# Minibinder variants against a winged helix-turn-helix protein

The target is a winged helix-turn-helix domain-containing protein, or possibly one domain of it. Its site is mostly helical, with hydrophobic side chains lying beside positively charged ones.

Target sequence: MDESPLPIITDTTGLSTGYRILWRLKYLGLSIFGPAERRVVLSPRERAKWDRAMKVKAAHEAAGTQPDEQTLYTVSRMEPRRRPN

Starting minibinder, 94 residues: SLKTARQIAAVIELLSEYLKEVPEYREHARRQDVGIFETIQLYVHDQVRKRNGGRLTAAGIADFIAELIFKALRRLKRRDGAAHRRFVDDLAAD

Target Ile21, Leu25, Leu28, Ile32 and Phe33 form a nonpolar strip, with Arg20, Arg24, Lys26 and Arg52 nearby. All structures and binding effects here are model predictions, and experiments could show otherwise. Each round makes substitutions in the working design, the best binder so far.

## Round 1: L91R + D94S

Binder Leu91, in helix 5, rests against target Arg24 and Leu25. The binder's terminal Asp94 forms a salt bridge with target Arg24 and a backbone hydrogen bond to Arg52. The L91R + D94S variant shows poorer predicted binding and is dropped. It cannot be placed reliably, but adding positive charge and removing an acid plausibly suits this arginine-rich patch badly.

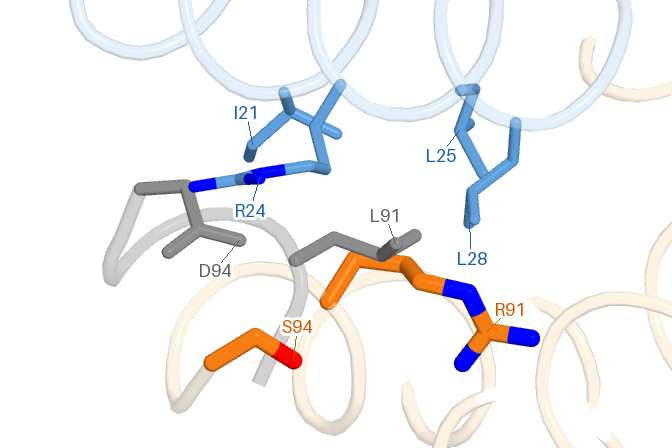
L91R + D94S, with old side chains gray, new ones orange, and target Ile21, Arg24, Leu25 and Leu28 blue. In every panel, a dashed line is a polar contact in that particular model; only those that persist from model to model count as bonds in the text.

## Round 2: I40F + Q41M + A62M

Binder Ile40 and Gln41, in helix 3, touch target Phe33, while Ala62 in helix 4 meets target Lys26 and Leu30. All told, the variant is predicted to bind much more weakly and is discarded. No dependable pose emerges to explain why, though the larger side chains may crowd the interface.

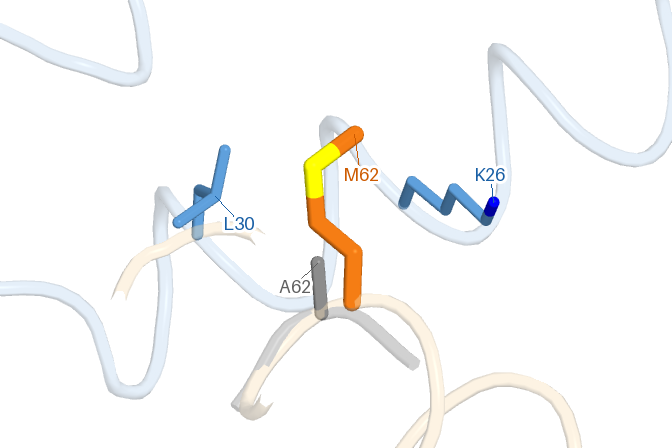
A62M with target Lys26 and Leu30.

## Round 3: F37Y + D94L

Binder Phe37, in helix 3, lies against target Ile32 and Phe33, and binder Asp94 engages target Arg24 and Arg52. For F37Y + D94L, the model expects binding to hold, so the starting design stays. Tyr37 adds a hydrogen bond to the backbone of target Ile32, while Leu94 gives up the salt bridge and only grazes the target. The effects may cancel, or both may be small.

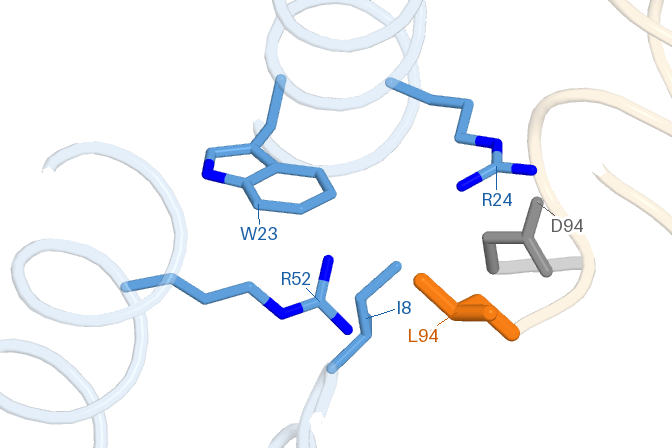
D94L with target Ile8, Trp23, Arg24 and Arg52.

## Round 4: H45L + F70M

Binder His45, in helix 3, hydrogen-bonds to the backbone of target Phe33, and Phe70 in helix 4 touches target Leu22. H45L + F70M is a predicted gain for binding and becomes the working design. Leu45 hardly reaches target Phe33, and Met70 settles against target Leu25. Flexible methionine may fit the nonpolar strip better, although neither substitution is tested alone.

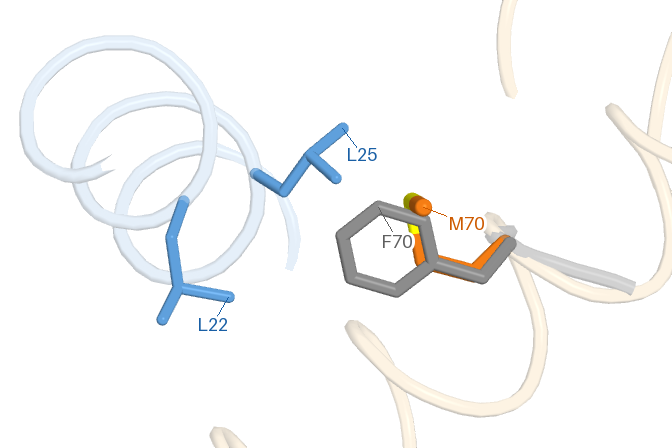
F70M with target Leu22 and Leu25.

## Round 5: V11Y + L91I

The binder changes at Val11 in helix 1, which contacts target Ile32, and at Leu91, now against target Ile21 and Leu25. The predicted outcome for binding is a decline, and the pair is dropped. Tyr11 meets target Leu28, and Ile91 meets target Arg24 and Leu25. Binder Thr4 and Gln7 lose their hydrogen bonds to target Arg24, perhaps because the bulky tyrosine displaces helix 1.

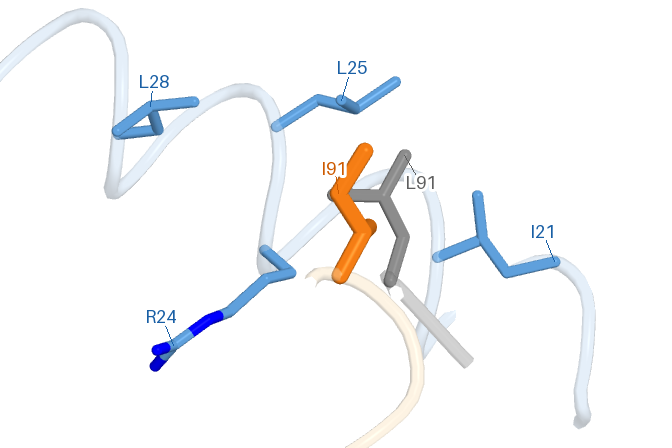
L91I with target Ile21, Arg24, Leu25 and Leu28.

## Round 6: I12R + L45H + V88M

Binder Ile12, in helix 1, touches target Ile32, while binder Leu45 and Val88 only brush target Phe33 and Ile21, respectively. The model suggests that these substitutions leave affinity higher than before, and all are carried forward. Arg12 has no stable target contact, His45 regains its bond to the target Phe33 backbone, and Met88 reaches from helix 5 to target Ile21. Either added contact could contribute.

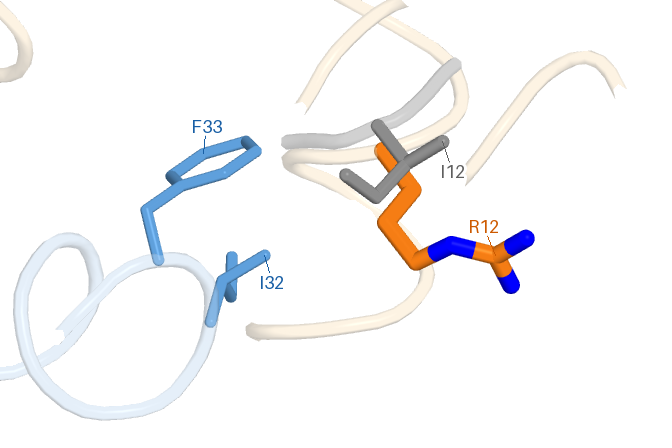
I12R with target Ile32 and Phe33.

## Round 7: L15K + D94T

Binder Leu15, in helix 1, sits against target Phe33, and Asp94 now only skims target Thr12, Arg20 and Arg52. The L15K + D94T variant shows much poorer predicted binding and is discarded. Thr94 hydrogen-bonds to target Arg24 and Arg52, but Lys15 finds no steady partner, and binder Ile8, Val44 and His45 lose contacts with target Ile32 or Phe33. A charge probably disrupts this hydrophobic cluster.

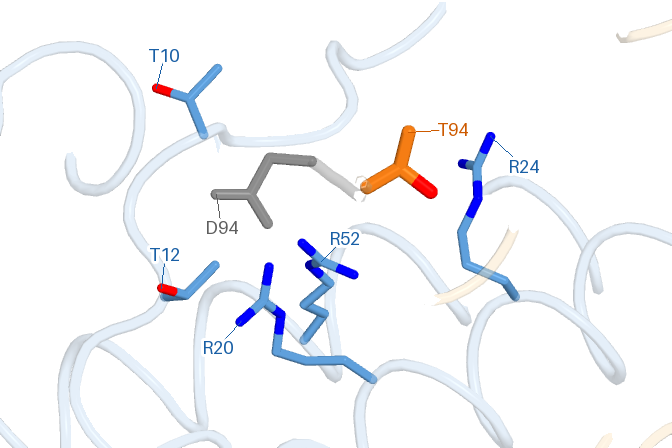
D94T with target Thr12, Arg20, Arg24 and Arg52.

## Round 8: D63E + L91W + D94Y

Binder Asp63, in helix 4, forms a salt bridge with target Lys26. Binder Leu91 touches target Ile21, Arg24 and Leu25, and Asp94 is loosely engaged. All told, the variant is expected to bind more weakly and is dropped. Glu63 loses the bridge, Trp91 additionally reaches target Leu28, and Tyr94 leans on target Arg24. The pose shifts, possibly to fit the large rings, and binder Val44 and Ile61 leave target Phe33.

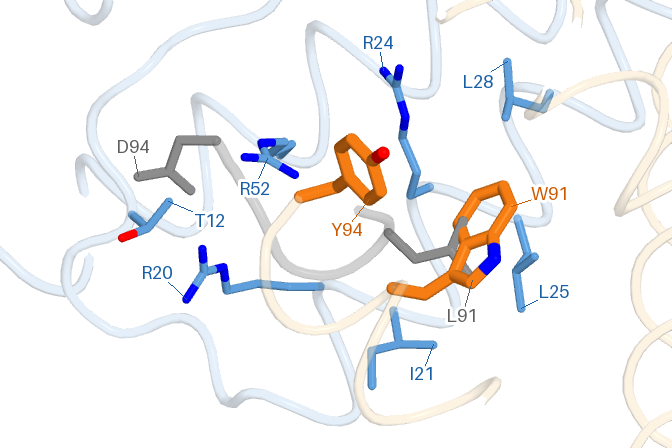
L91W + D94Y with target Ile21, Arg24, Leu25, Leu28 and Arg52.

## Round 9: I61L + D63Y + L91F

Binder Ile61, in helix 4, contacts target Phe33, Asp63 pairs with target Lys26, and Leu91 meets target Ile21, Arg24 and Leu25. The model expects binding to hold, and the working design stays. Leu61 moves to target Leu30 and Gly34, Tyr63 makes no lasting contact, and Phe91 adds target Leu28. New nonpolar packing may offset the lost salt bridge, or the bridge may matter little.

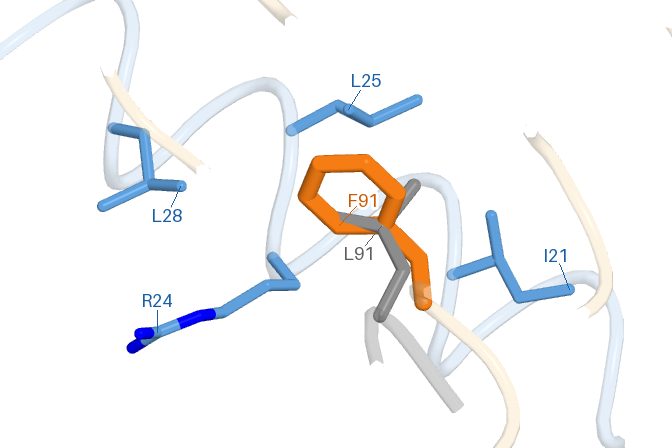
L91F with target Ile21, Arg24, Leu25 and Leu28.

## Round 10: T4R + A58D

Binder Thr4, in helix 1, hydrogen-bonds to target Arg24, and Ala58 in helix 4 touches target Pro44. T4R + A58D is a predicted loss for binding and is not kept. Asp58 gains a salt bridge with target Arg38, but Arg4 makes only glancing contacts and binder Gln7 loses its bond to target Arg24. Disturbing helix 1 may cost more than the bridge returns.

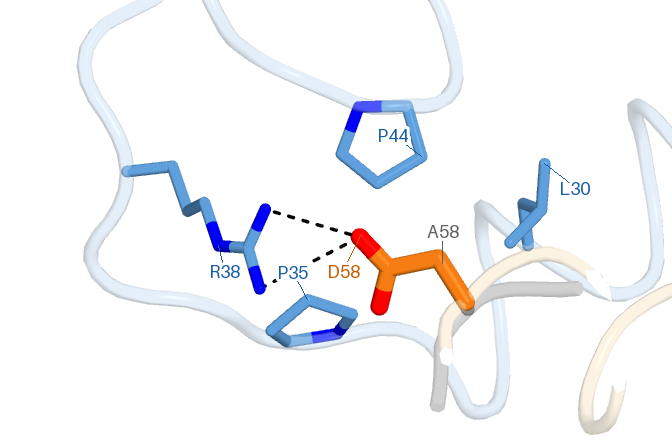
A58D with target Leu30, Pro35, Arg38 and Pro44.

## Round 11: I65A + A66W

Binder helix 4 changes at Ile65, which lies against target Gly29 and Phe33, and at Ala66, which touches target Lys26. The predicted outcome for binding is an improvement, and both substitutions join the working design. Ala65 still touches target Phe33, while Trp66 spans target Leu22, Leu25 and Lys26. Less bulk at 65 may ease the fit, or the ring may add useful packing; this round cannot separate them.

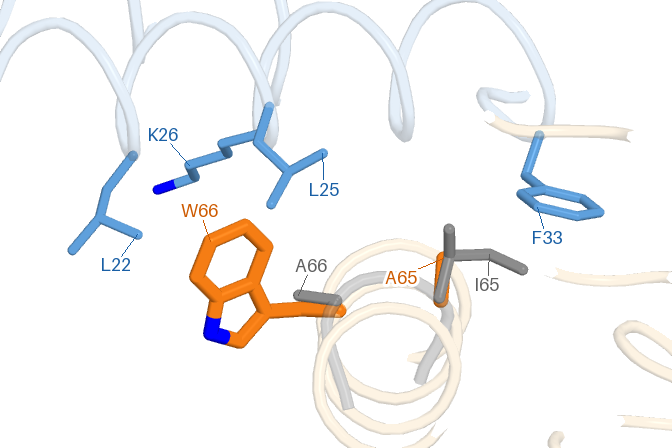
I65A + A66W with target Leu22, Leu25, Lys26 and Phe33, the old binder laid onto the new pose.

## Round 12: Q7N + R12K

Binder Gln7 hydrogen-bonds to target Arg24 and touches Leu28, while binder Arg12 grazes target Ile32. The model suggests that Q7N + R12K leaves affinity far lower than before, so it is discarded. Lys12 rests on target Ile32, and Asn7 keeps target Leu28 but loses the hydrogen bond. Asparagine, one carbon shorter than glutamine, probably cannot reach.

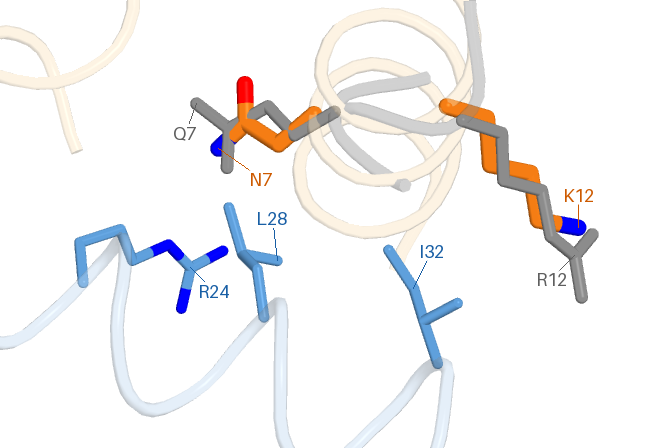
Q7N + R12K with target Arg24, Leu28 and Ile32.

## Round 13: I8N + A62D

Binder Ile8, in helix 1, contacts target Ile32, and Ala62 now touches target Pro44. The I8N + A62D variant shows far poorer predicted binding and is dropped. Its pose is too uncertain to read. Both substitutions put polar groups at nonpolar contacts, where shedding water is likely to be costly.

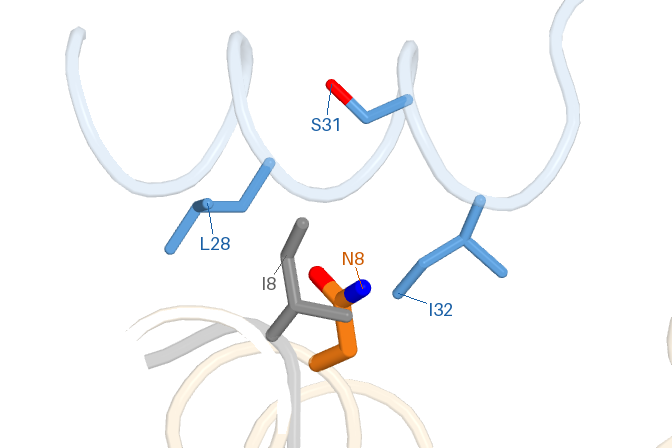
I8N with target Leu28, Ser31 and Ile32.

## Round 14: W66Q + D94G

Binder Trp66 covers target Leu22, Leu25 and Lys26, while Asp94 lightly touches target Arg24 and Arg52. All told, the variant is predicted to bind far more weakly and is set aside. The model finds no reliable placement. A polar amide beside the target's leucines, or the missing acid near its arginines, could be responsible.

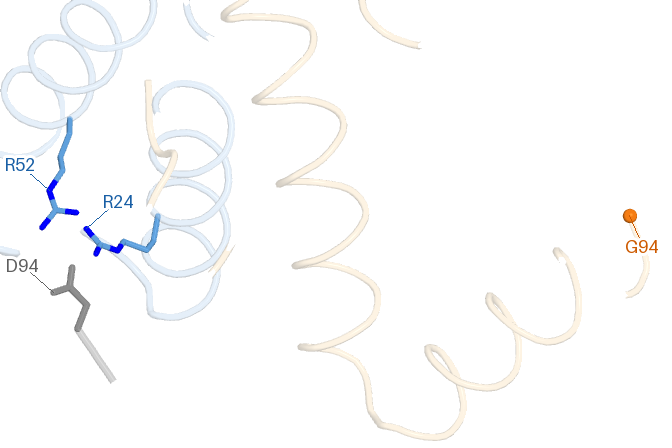
D94G with target Arg24 and Arg52, the variant laid onto the earlier design's pose.

## Round 15: Q7L + L91I

Binder Gln7 bonds to target Arg24 and touches Leu28, and binder Leu91 meets target Ile21, Arg24 and Leu25. For Q7L + L91I, the model expects binding to fall sharply, and the working design stays. Ile91 keeps the same partners and Leu7 still touches target Leu28, but binder positions 4 and 7 no longer hydrogen-bond to target Arg24. This again suggests a need for glutamine, although Ile91 also appears in the round 5 decline.

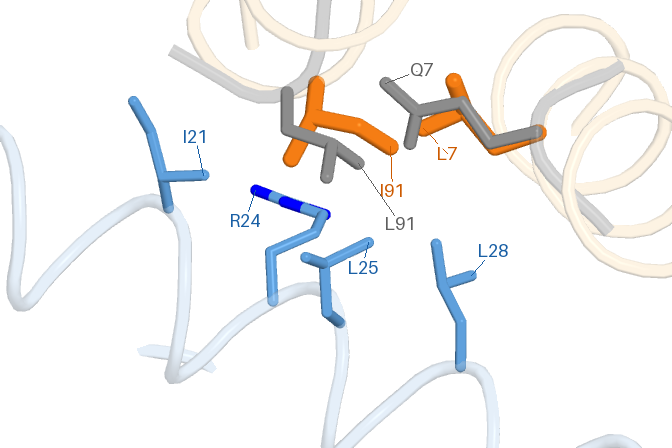
Q7L + L91I with target Ile21, Arg24, Leu25 and Leu28.

## Round 16: T4R + A58D

This pair returns on a working design that now carries I65A + A66W. Binder Thr4 still bonds to target Arg24, and Ala58 touches target Pro44. T4R + A58D is a loss for modelled binding and is dropped. Asp58 again pairs with target Arg38, but Arg4, lying against target Tyr27, comes close to target Arg24, which loses its bond to binder Gln7. Repulsion between the arginines may contribute.

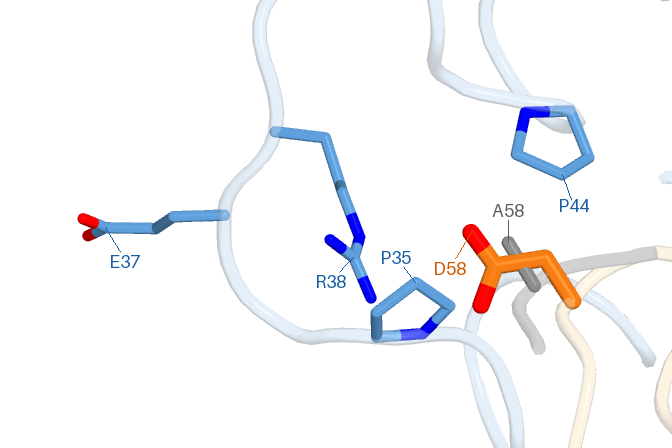
A58D with target Pro35, Glu37, Arg38 and Pro44.

## Round 17: T4V + W66A

The binder changes at Thr4, hydrogen-bonded to target Arg24, and at Trp66, spread over target Leu22, Leu25 and Lys26. The predicted outcome for binding is an improvement, giving a new working design. Val4 rests on target Tyr27 and Ala66 on target Leu25. Binder Ile8 adds target Ser31, and binder His45 recovers the backbone bond it lost in round 11. Neither the threonine's hydrogen bond nor the tryptophan appears essential, and compact nonpolar residues may let the helices seat better.

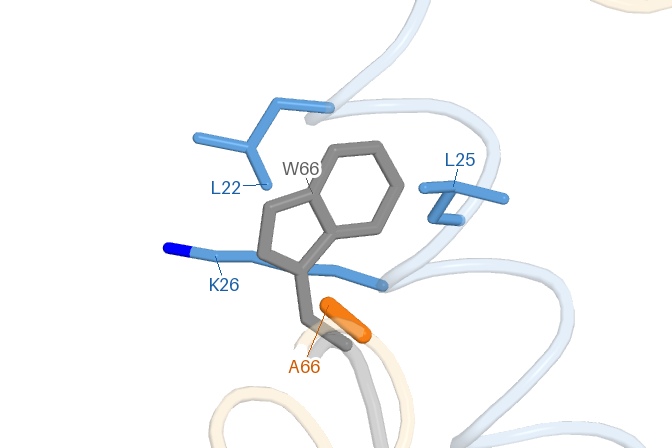
W66A with target Leu22, Leu25 and Lys26, the old binder laid onto the new pose.

## Round 18: L15P + L91Y

Binder Leu15 contacts target Phe33, and Leu91 contacts target Ile21 and Leu25. The model suggests that L15P + L91Y leaves affinity much lower, so it is discarded. Pro15 still touches target Phe33, while Tyr91 moves to target Leu28. Binder Val4 and Gln7 lose their packing against target Tyr27 and Leu28. Proline may distort helix 1, and the tyrosine may intrude on it.

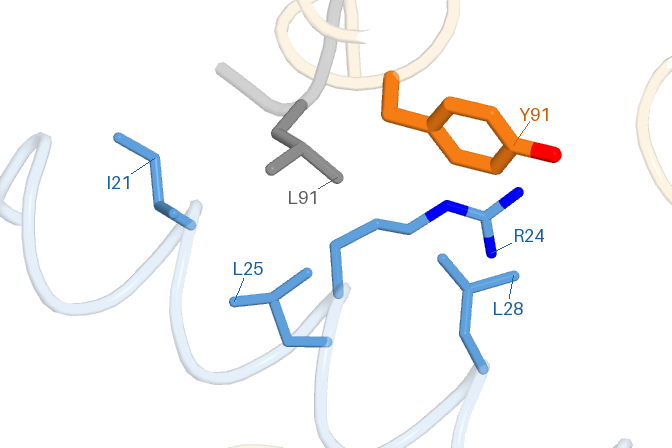
L91Y with target Ile21, Arg24, Leu25 and Leu28.

## Round 19: K3R + D63Q

Binder Lys3, in helix 1, sits near the like-charged target Arg24, and Asp63 pairs with target Lys26. The K3R + D63Q variant shows essentially unchanged predicted binding and is not adopted. Arg3 keeps a positive charge near target Arg24, and Gln63 scarcely reaches target Lys26. As in round 9, this salt bridge seems to contribute little.

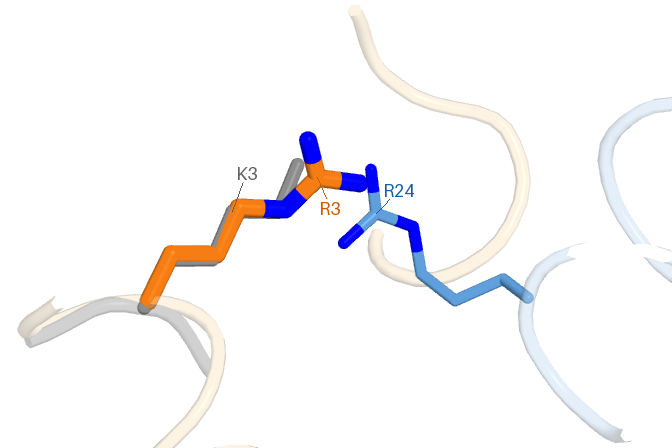
K3R with target Arg24.

## The best design

The round 17 design is the best overall, with a confidently modelled interface and far better predicted binding than the start. It carries T4V + I12R + I65A + F70M + V88M, while binder His45 and Ala66 are back to their starting identities.

Final sequence: SLKVARQIAAVRELLSEYLKEVPEYREHARRQDVGIFETIQLYVHDQVRKRNGGRLTAAGIADFAAELIMKALRRLKRRDGAAHRRFMDDLAAD

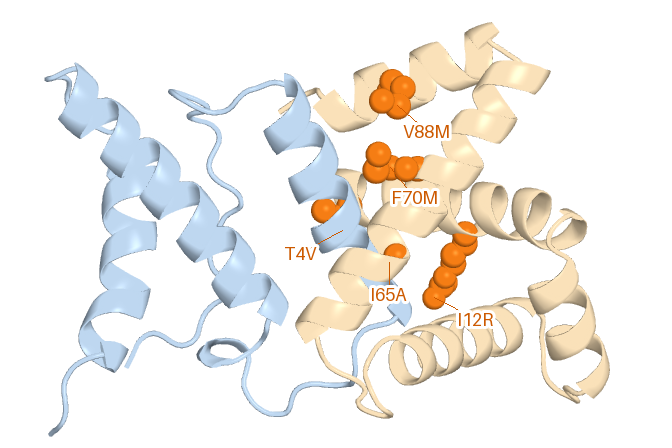
The whole final complex, with the target pale blue, the binder pale orange and side chains that differ from the start as orange spheres.

## What this target wants from a binder

The predictions favor nonpolar coverage of the target's hydrophobic strip, though substitutions always come in groups, so individual roles are inferred. Binder Ile8 and Val11 cover target Ile32, while binder Leu15, Ile40, Gln41, Val44 and Ile61 surround target Phe33, whose backbone bonds to binder His45. Binder Ile69, Met70, Met88 and Leu91 cover target Ile21 and Leu25. Small nonpolar side chains suit binder positions 4, 58, 62, 65 and 66. At 91, leucine is favored and phenylalanine appears tolerated.

Among polar contacts, the predictions most consistently favor binder Gln7 bonding to target Arg24, since every variant seen to lose that bond fares worse. Binder Asp94 complements target Arg20, Arg24 and Arg52, although it and binder Asp63 can each be replaced without a net predicted loss in some combinations.

The predictions argue against polar or charged residues at binder positions 8, 15, 62, 66 and 91, arginine at 4, proline within helix 1, and added bulk around target Phe33.